Target: the zinc-finger domain-containing protein of the IS204/IS1001/IS1096/IS1165 transposase family from Acidimicrobiaceae bacterium, MCERLVGLGDVEVLGVDDEAGAPLRVHIRRRAPRPGCVGCGGALWSDGERVVELVDLPVFGRPALLVWHKRRWRCGDCDCAAGTVTEQDPQIAPERERLTTRAGRWATRQSGRGRPHDDIAAELGCSWHPVNVSVLTFPHD
Binder: the starting nanobody, numbered, like the target, straight along the chain shown, QVQLQESGGGLVQAGGSLRLSCAASGSDDDDLGMTWYRQAPGKQREWVATMLSGGMPMYASSVEGRFTLSRDNAKNTVYLQMNSLKPEDTAVYYCNLPHNYRYYWGQGTQVTVSS

The two are predicted to dock like this:
Amino acid sequence: MCERLVGLGDVEVLGVDDEAGAPLRVHIRRRAPRPGCVGCGGALWSDGERVVELVDLPVFGRPALLVWHKRRWRCGDCDCAAGTVTEQDPQIAPERERLTTRAGRWATRQSGRGRPHDDIAAELGCSWHPVNVSVLTFPHD
Amino acid sequence: QVQLQESGGGLVQAGGSLRLSCAASGSDDDDLGMTWYRQAPGKQREWVATMLSGGMPMYASSVEGRFTLSRDNAKNTVYLQMNSLKPEDTAVYYCNLPHNYRYYWGQGTQVTVSS
Repeated sequence: MCERLVGLGDVEVLGVDDEAGAPLRVHIRRRAPRPGCVGCGGALWSDGERVVELVDLPVFGRPALLVWHKRRWRCGDCDCAAGTVTEQDPQIAPERERLTTRAGRWATRQSGRGRPHDDIAAELGCSWHPVNVSVLTFPHD
Repeated sequence: QVQLQESGGGLVQAGGSLRLSCAASGSDDDDLGMTWYRQAPGKQREWVATMLSGGMPMYASSVEGRFTLSRDNAKNTVYLQMNSLKPEDTAVYYCNLPHNYRYYWGQGTQVTVSS
């Protein structure tokens, strides 16, 4: 399991779902301390979690999902116009992407070698559409 | 917290169709990921399909091409359209959230496919 965490930054594994026939699901939480409010610098209050599933690199040919338990916060300052704030970490995944950063970089390298996006998506266990979006996000080498 | 209710099961002849519903209540997040599982008597629970948050579906190979996920955000409901049903699809179908992998399963909805 530690080898699967290489490139994800400082994360804690909460558990693994290993259901037969399903993608392998690795549940994670980021270890970083609570941030301050980016709008006013004030304290943030816990506002639950947003759980997202991200397409990650396969494990021995089996599709894998990173299940990220993203922390959510609400600013406690009455003058701040912020709503809820959801944890972000580009080392884990870019905003609004469905692939992890490491899976997206891998997919971009495959695309740069001339592989069709359908073949790349089939190896990841997902549709080609998120692969197209991810390839546009990362620089081509 | 978030409560899920499965519905839409029933008895159908092979080759027929059913649409299952998974209605969520008690959540502010109208883009929740959701997974369908099924369990036939005497068998282990089997993954069927996952709707990732953001609307990307994934399917087990045994159902790909026959089953289709869709979402109605206004009703906070995910649907599993099951076409070309086979007797092997007979099972209790459950929906679950990504973070509930170790917690309660509801009663599910029975799907029975006759020859």

Structures and binding effects alike are computed, not measured: each verdict reflects how favorably a structure prediction model judged the interface.

The first step makes three swaps in the binder: Ser53→Gly and Gly54→Ala in CDR2, and Tyr101→Phe in CDR3. In the starting design, Ser53 hydrogen-bonds through its backbone to the target's Arg98, Gly54 only grazes that arginine, and Tyr101 packs against the target's His27. Predicted affinity is much lower, and the starting design stays the reference. The model cannot place the variant reliably, so no new contacts can be read, and the contacts do not show which swap is to blame.

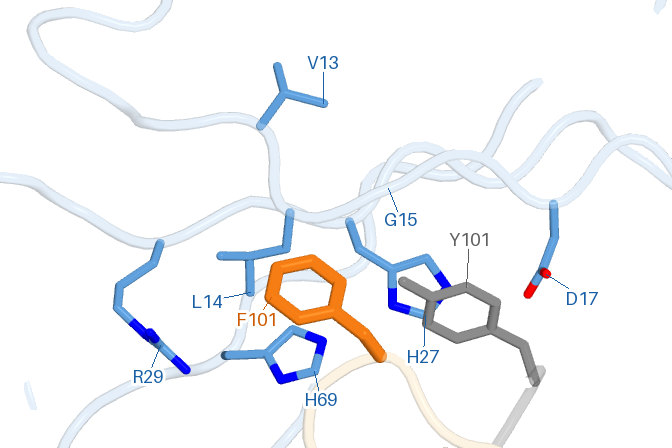
Tyr101→Phe, with the old side chain gray, the new one orange and the target's residues, including Leu14, His27 and His69, blue; the variant is laid onto the earlier design's pose. Here and below, any dashes link polar atoms that lie close in one sampled model; the discussion ignores those that don't recur across predictions.

Next comes a single CDR2 swap, Met56→Leu. Met56 packs on the target's Cys126 and Pro130. Computed binding is essentially unchanged, and the reference keeps its methionine. Leu56 packs on Arg98 and Pro130 instead. Both side chains are nonpolar and similar in size, which probably explains why one can stand in for the other.

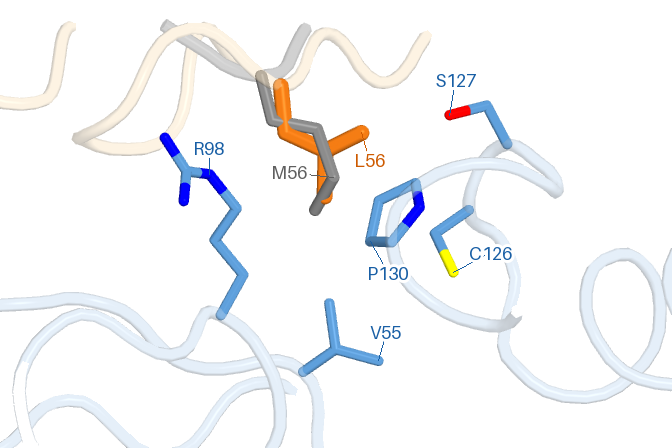
Met56→Leu beside the target's Val55, Arg98, Cys126, Ser127 and Pro130.

Asn100→Gly, in CDR3, is tried alone. Asn100 has no steady contact with the target. The variant is less likely to bind, by the model, so Asn100 stays. Gly100 lightly touches the target's Val51 and His69, so the contacts do not explain the drop; glycine's extra backbone flexibility is one possible cause.

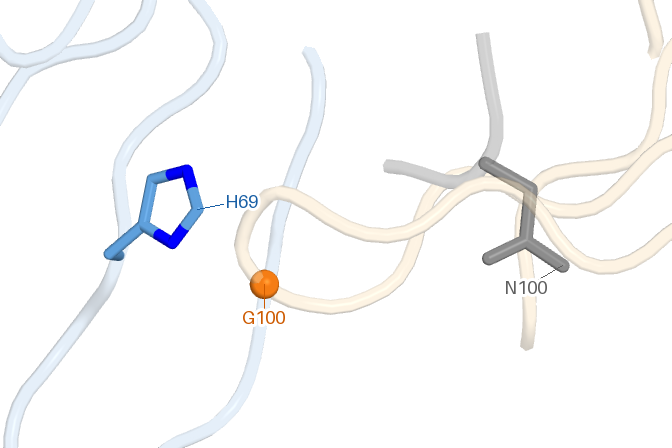
Asn100→Gly near the target's His69, with the old binder laid onto the new pose.

Another step combines Asp29→Ser in CDR1, Leu52→Lys in CDR2 and Tyr101→Lys in CDR3. Asp29 forms a salt bridge with the target's Arg50, Leu52 packs on Glu53 and Leu65, and Tyr101 packs on His27. Predicted affinity falls sharply, and none of the three is kept. With no dependable placement, the new contacts are unknown. The swaps remove one negative charge and add two positive ones opposite an arginine-rich surface, a likely handicap, though their shares cannot be separated.

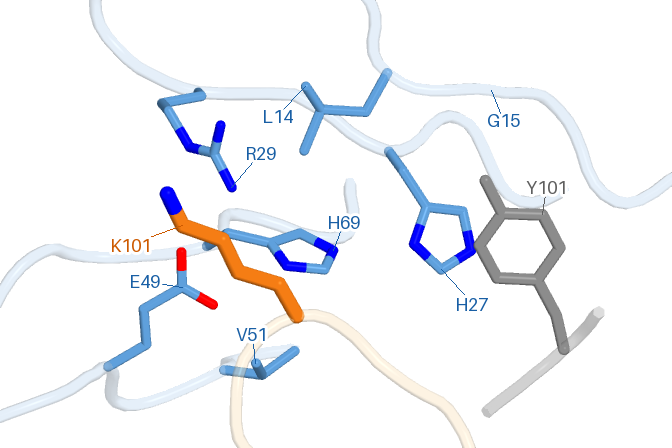
Tyr101→Lys, laid onto the earlier design's pose, near the target's Leu14, His27, Arg29, Glu49 and His69.

Asp29→Arg is then joined by Ser53→Ala and Met56→Leu. The residues replaced are the salt-bridge partner of Arg50, the backbone hydrogen-bonder to Arg98, and the methionine on Cys126 and Pro130. Predicted affinity decreases, and the reference stands. The modelled position is again too uncertain to interpret. Arginine at 29 would bring a positive charge towards the target's Arg50, which may well contribute.

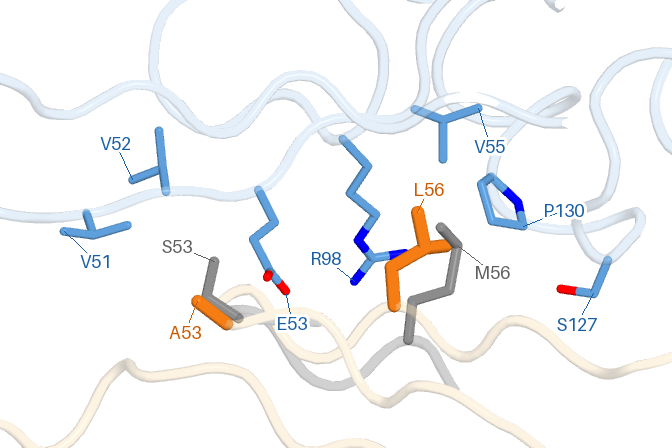
Met56→Leu and Ser53→Ala around the target's Val52, Glu53, Val55, Arg98 and Pro130.

A milder change at the same CDR1 position, Asp29→Asn, is paired with Gly54→Ala. Asp29 still holds its salt bridge to Arg50, and Gly54 grazes Arg98. By the model, this pair is less likely to bind, and neither swap is carried forward. Asn29's side chain hydrogen-bonds to the backbone of the target's Val51, Ala54 packs on Arg98, and Tyr101 gains His69. Against that, Thr50 loses its hydrogen bond to Arg25 and Met58 its packing on Leu65. These losses, along with that of the salt bridge, may outweigh the gains.

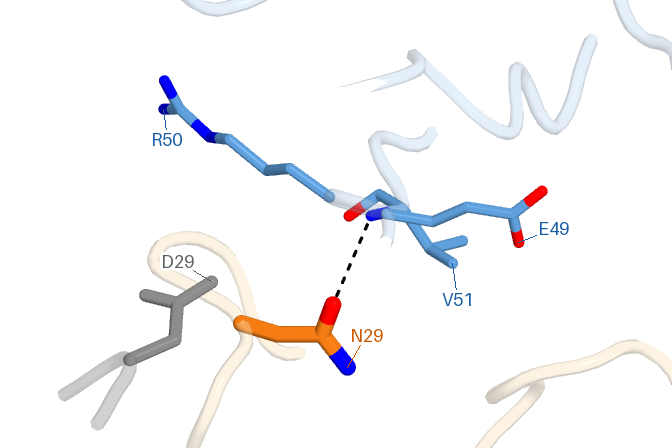
Asp29→Asn beside the target's Glu49, Arg50 and Val51.

Two larger side chains arrive together: Ser53→Val in CDR2 and Tyr101→Trp in CDR3. The originals bond to Arg98 through the backbone and pack on His27. Computed binding goes down, leaving the reference as it was. Val53 keeps the backbone bond, and Trp101 reaches Leu14 and Gly15 as well as His27. Yet Asp29 loses Arg50, and Thr50 loses Arg25. The added nonpolar contact apparently does not repay those polar losses.

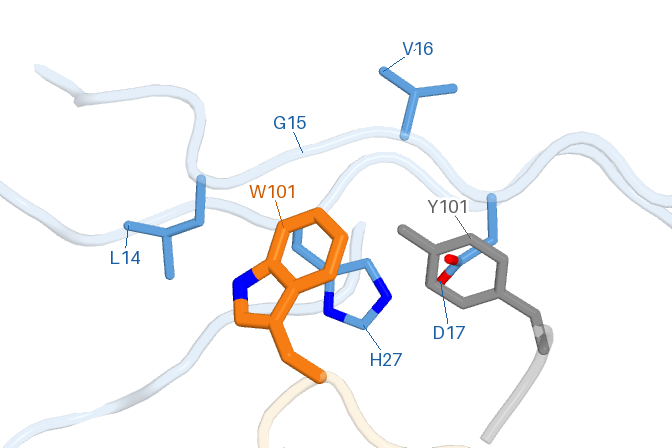
Tyr101→Trp near the target's Leu14, Gly15, Asp17 and His27, with the old binder laid onto the new pose.

Gly33→Ser in CDR1 and Pro57→Thr in CDR2 form the next pair. Neither original residue has a steady target contact. Predicted affinity rises, and both swaps enter the reference. Ser33 hydrogen-bonds to and packs on the target's Glu53, while Thr57 bonds to Ser127 through both backbone and side chain. Met56 gains Val55 and Leu99, and Met58 gains Cys126, while Tyr37 gives up Glu19. Both swaps add a hydroxyl, which can form hydrogen bonds that glycine and proline side chains cannot; this probably helps, though the pair is never split.

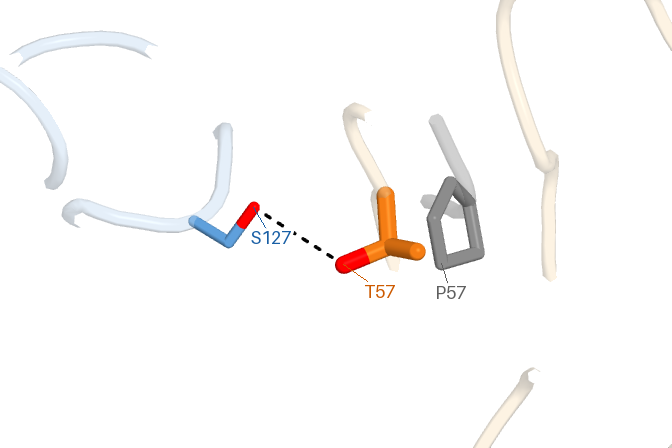
Pro57→Thr beside the target's Ser127.

On this new reference, Leu52→His and Gly55→Ile in CDR2 are combined with Tyr101→His in CDR3. Leu52 packs on Glu53 and Leu65, Gly55 grazes Pro130, and Tyr101 now hydrogen-bonds to Arg29 and Glu49 while packing on Glu49. Predicted affinity is far lower, and all three are dropped. The variant has no trustworthy placement. Histidine is more polar than leucine and so perhaps a poorer neighbor for Leu65, but the swaps cannot be told apart.

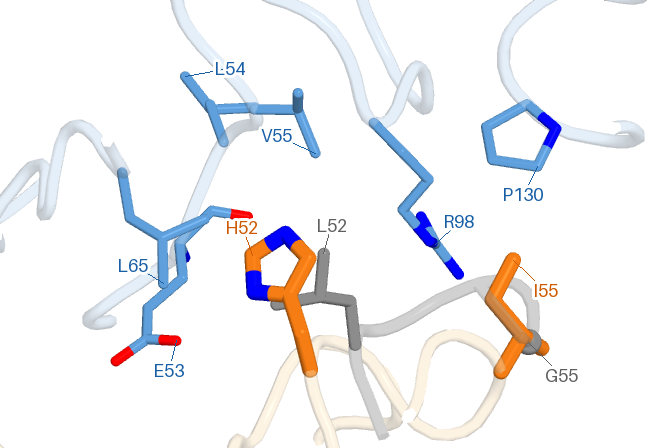
Leu52→His and Gly55→Ile near the target's Glu53, Val55, Leu65, Arg98 and Pro130.

Asp29→Ser and Leu32→Asp, both in CDR1, are tried with Met56→Leu in CDR2. Asp29 has its salt bridge to Arg50, Leu32 has no steady contact, and Met56 packs on Val55, Leu99 and Cys126. The model gives higher predicted affinity, so the reference takes on all three. Ser29 and Asp32 each only graze Arg50; Leu56 packs on Arg98 and Asn132, and Gly54's backbone bonds to Asn132. A negative charge still sits near Arg50, now from position 32, which may offset the lost salt bridge.

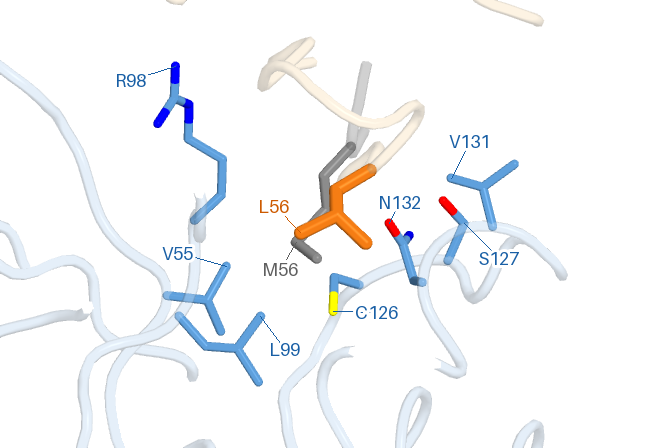
Met56→Leu among the target's Val55, Arg98, Leu99, Cys126 and Asn132.

The following step tests Met34→Ile in CDR1 with Ser53→Thr and the reversal Leu56→Met in CDR2. Met34 has no steady contact, Ser53 grazes Arg98, and Leu56 packs on Arg98 and Asn132. Predicted affinity holds level, and the reference is not updated. Ile34 still touches nothing steadily, Thr53 brushes Glu97 and Arg98, and Met56 packs on Val55, Arg98, Leu99 and Cys126, while Gly54 loses Asn132. All three swaps are chemically conservative, which fits the flat result.

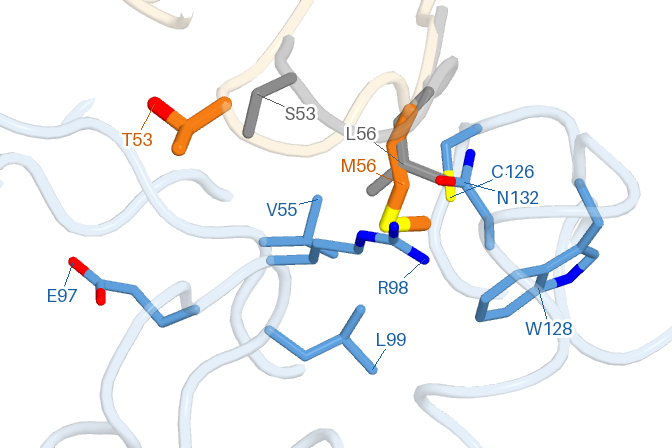
Leu56→Met and Ser53→Thr near the target's Val55, Glu97, Arg98, Cys126 and Asn132.

Leu52→Ala, in CDR2, stands alone. Leu52 packs on the target's Glu53 and Leu65. Computed binding goes up, and Ala52 joins the reference. Alanine only brushes Glu53, Val55 and Leu65, but its neighbor Ser53 now packs on the target's Val52 and hydrogen-bonds to the backbone of Glu53 through both its own backbone and its side chain. Gly54 loses Asn132. The smaller side chain may simply let Ser53 settle closer.

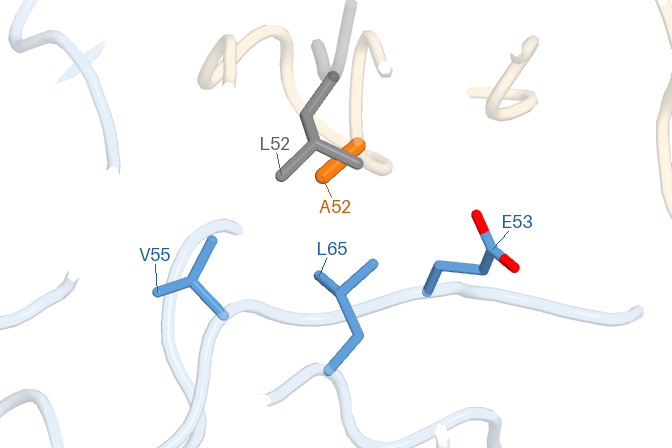
Leu52→Ala beside the target's Glu53, Val55 and Leu65.

Thr35→Trp in CDR1 and Ser53→Arg in CDR2 come as a pair. Thr35 hydrogen-bonds to Arg25; Ser53 has the Val52 and Glu53 contacts just described. Predicted affinity drops steeply, and the reference keeps both originals. Trp35 packs on Pro23, Arg25, Glu53 and Leu65 and bonds to Glu53, while Arg53 packs on Val52 and Arg96. The whole pose shifts, however, breaking the salt bridges Asp28–Arg72 and Arg45–Glu19 and the Thr50–Arg25 bond. Tryptophan's bulk and a positive charge close to Arg50 are plausible causes.

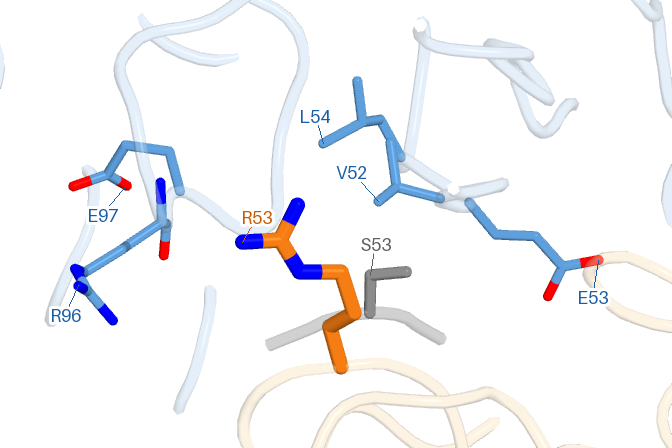
Ser53→Arg near the target's Val52, Glu53, Leu54, Arg96 and Glu97.

Ser53→Phe is next, with Tyr103→Asn in CDR3. Ser53 has the same contacts as before; Tyr103 hydrogen-bonds to Asp17 and His27 and packs on His27. The design is less likely to bind, by the model, and the reference is unchanged. Phe53 packs on Val52, Leu54, Arg96 and Glu97 and keeps the backbone bond to Glu53, and Asn103 keeps only Asp17. Asp31 gains a salt bridge to Arg50, but Thr35 and Thr50 both lose Arg25. Phenylalanine has no hydroxyl and asparagine no aromatic ring, so each probably gives up something useful.

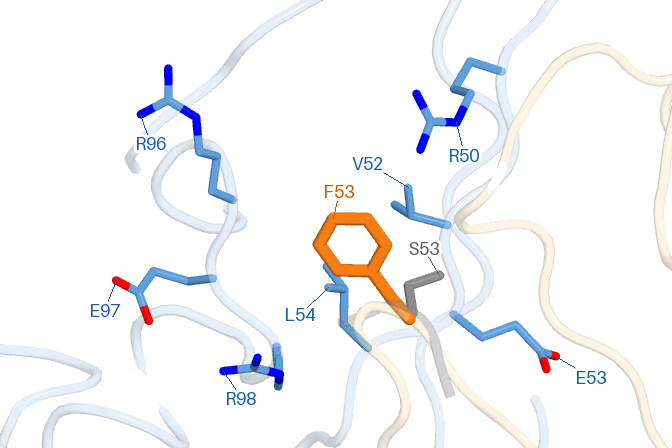
Ser53→Phe around the target's Arg50, Val52, Glu53, Arg96 and Arg98.

Asn100→Gly returns, now with Tyr101→Phe, both in CDR3. Asn100 grazes Gly48, Glu49 and Val51; Tyr101 hydrogen-bonds to Arg29 and packs on Arg29 and Glu49. Computed binding barely moves, and neither swap is adopted. Gly100 touches Glu49, Val51 and His69 lightly, and Phe101 only grazes Glu49. These contacts were perhaps worth little in this background.

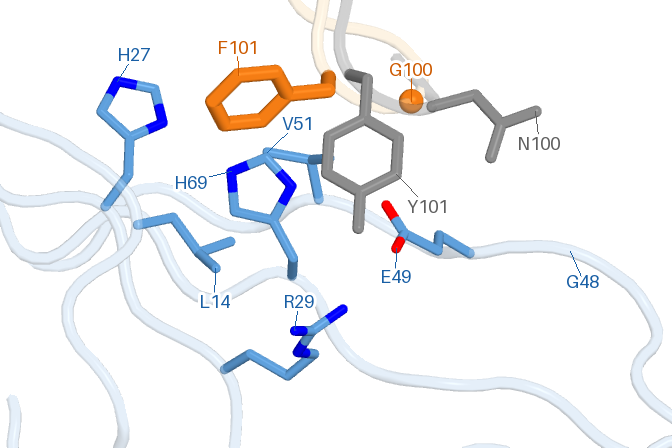
Tyr101→Phe and Asn100→Gly near the target's His27, Arg29, Glu49, Val51 and His69.

Tyr101→Phe is also made alone, against the same Arg29 and Glu49 contacts. Predicted affinity is about the same, and tyrosine remains in the reference. Phe101 packs on Gly48 and Glu49 without the bond to Arg29, so the hydroxyl appears to matter little here.

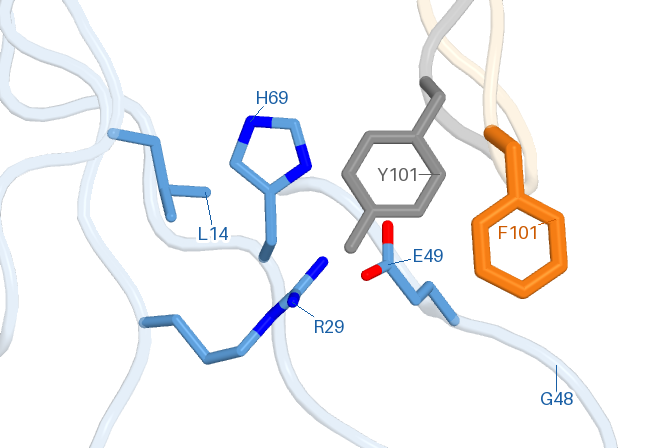
Tyr101→Phe beside the target's Leu14, Arg29, Gly48, Glu49 and His69.

The best design overall is the reference set by Leu52→Ala, which also carries Asp29→Ser, Leu32→Asp, Gly33→Ser, Met56→Leu and Pro57→Thr. Its predicted affinity is far higher than the starting design's.

Final design: QVQLQESGGGLVQAGGSLRLSCAASGSDSDDDSMTWYRQAPGKQREWVATMASGGLTMYASSVEGRFTLSRDNAKNTVYLQMNSLKPEDTAVYYCNLPHNYRYYWGQGTQVTVSS

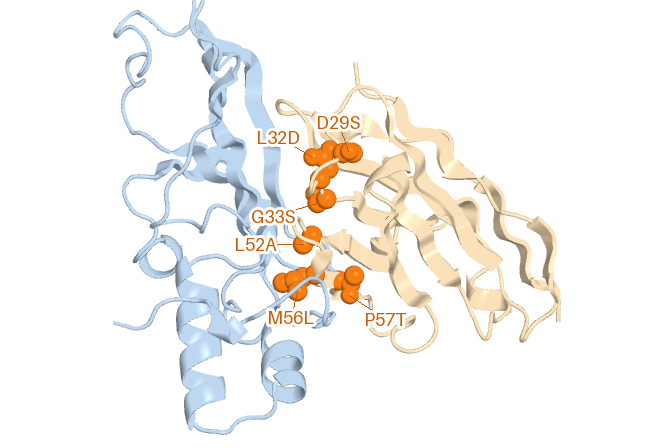
The whole final complex, target pale blue and binder pale orange, with the side chains that differ from the start as orange spheres.

For this target, the predictions favor a CDR2 that lies close and stays small where it is tight. Position 52 does better with alanine than leucine, and lysine and histidine appear only in failing combinations. Position 53 suits serine, with threonine tolerated in company; glycine, alanine, valine, arginine and phenylalanine all sit in weaker combinations. Position 56 wants a nonpolar side chain, leucine or methionine. Hydroxyls at 33 and 57 look useful for reaching Glu53 and Ser127, though they were only tested together.

The target's many arginines favor acidic and polar partners: Asp28 for Arg72, and Thr35 and Thr50 for Arg25. An acid near Arg50 seems helpful, but it need not sit at position 29. Added positive charge there or at 53 is best avoided. In CDR3, position 101 accepts tyrosine or phenylalanine, while Tyr103 is worth keeping for Asp17 and His27, with the caution that its only replacement came alongside another swap. Extra bulk can add contacts and still lose, if it costs the polar bonds around it.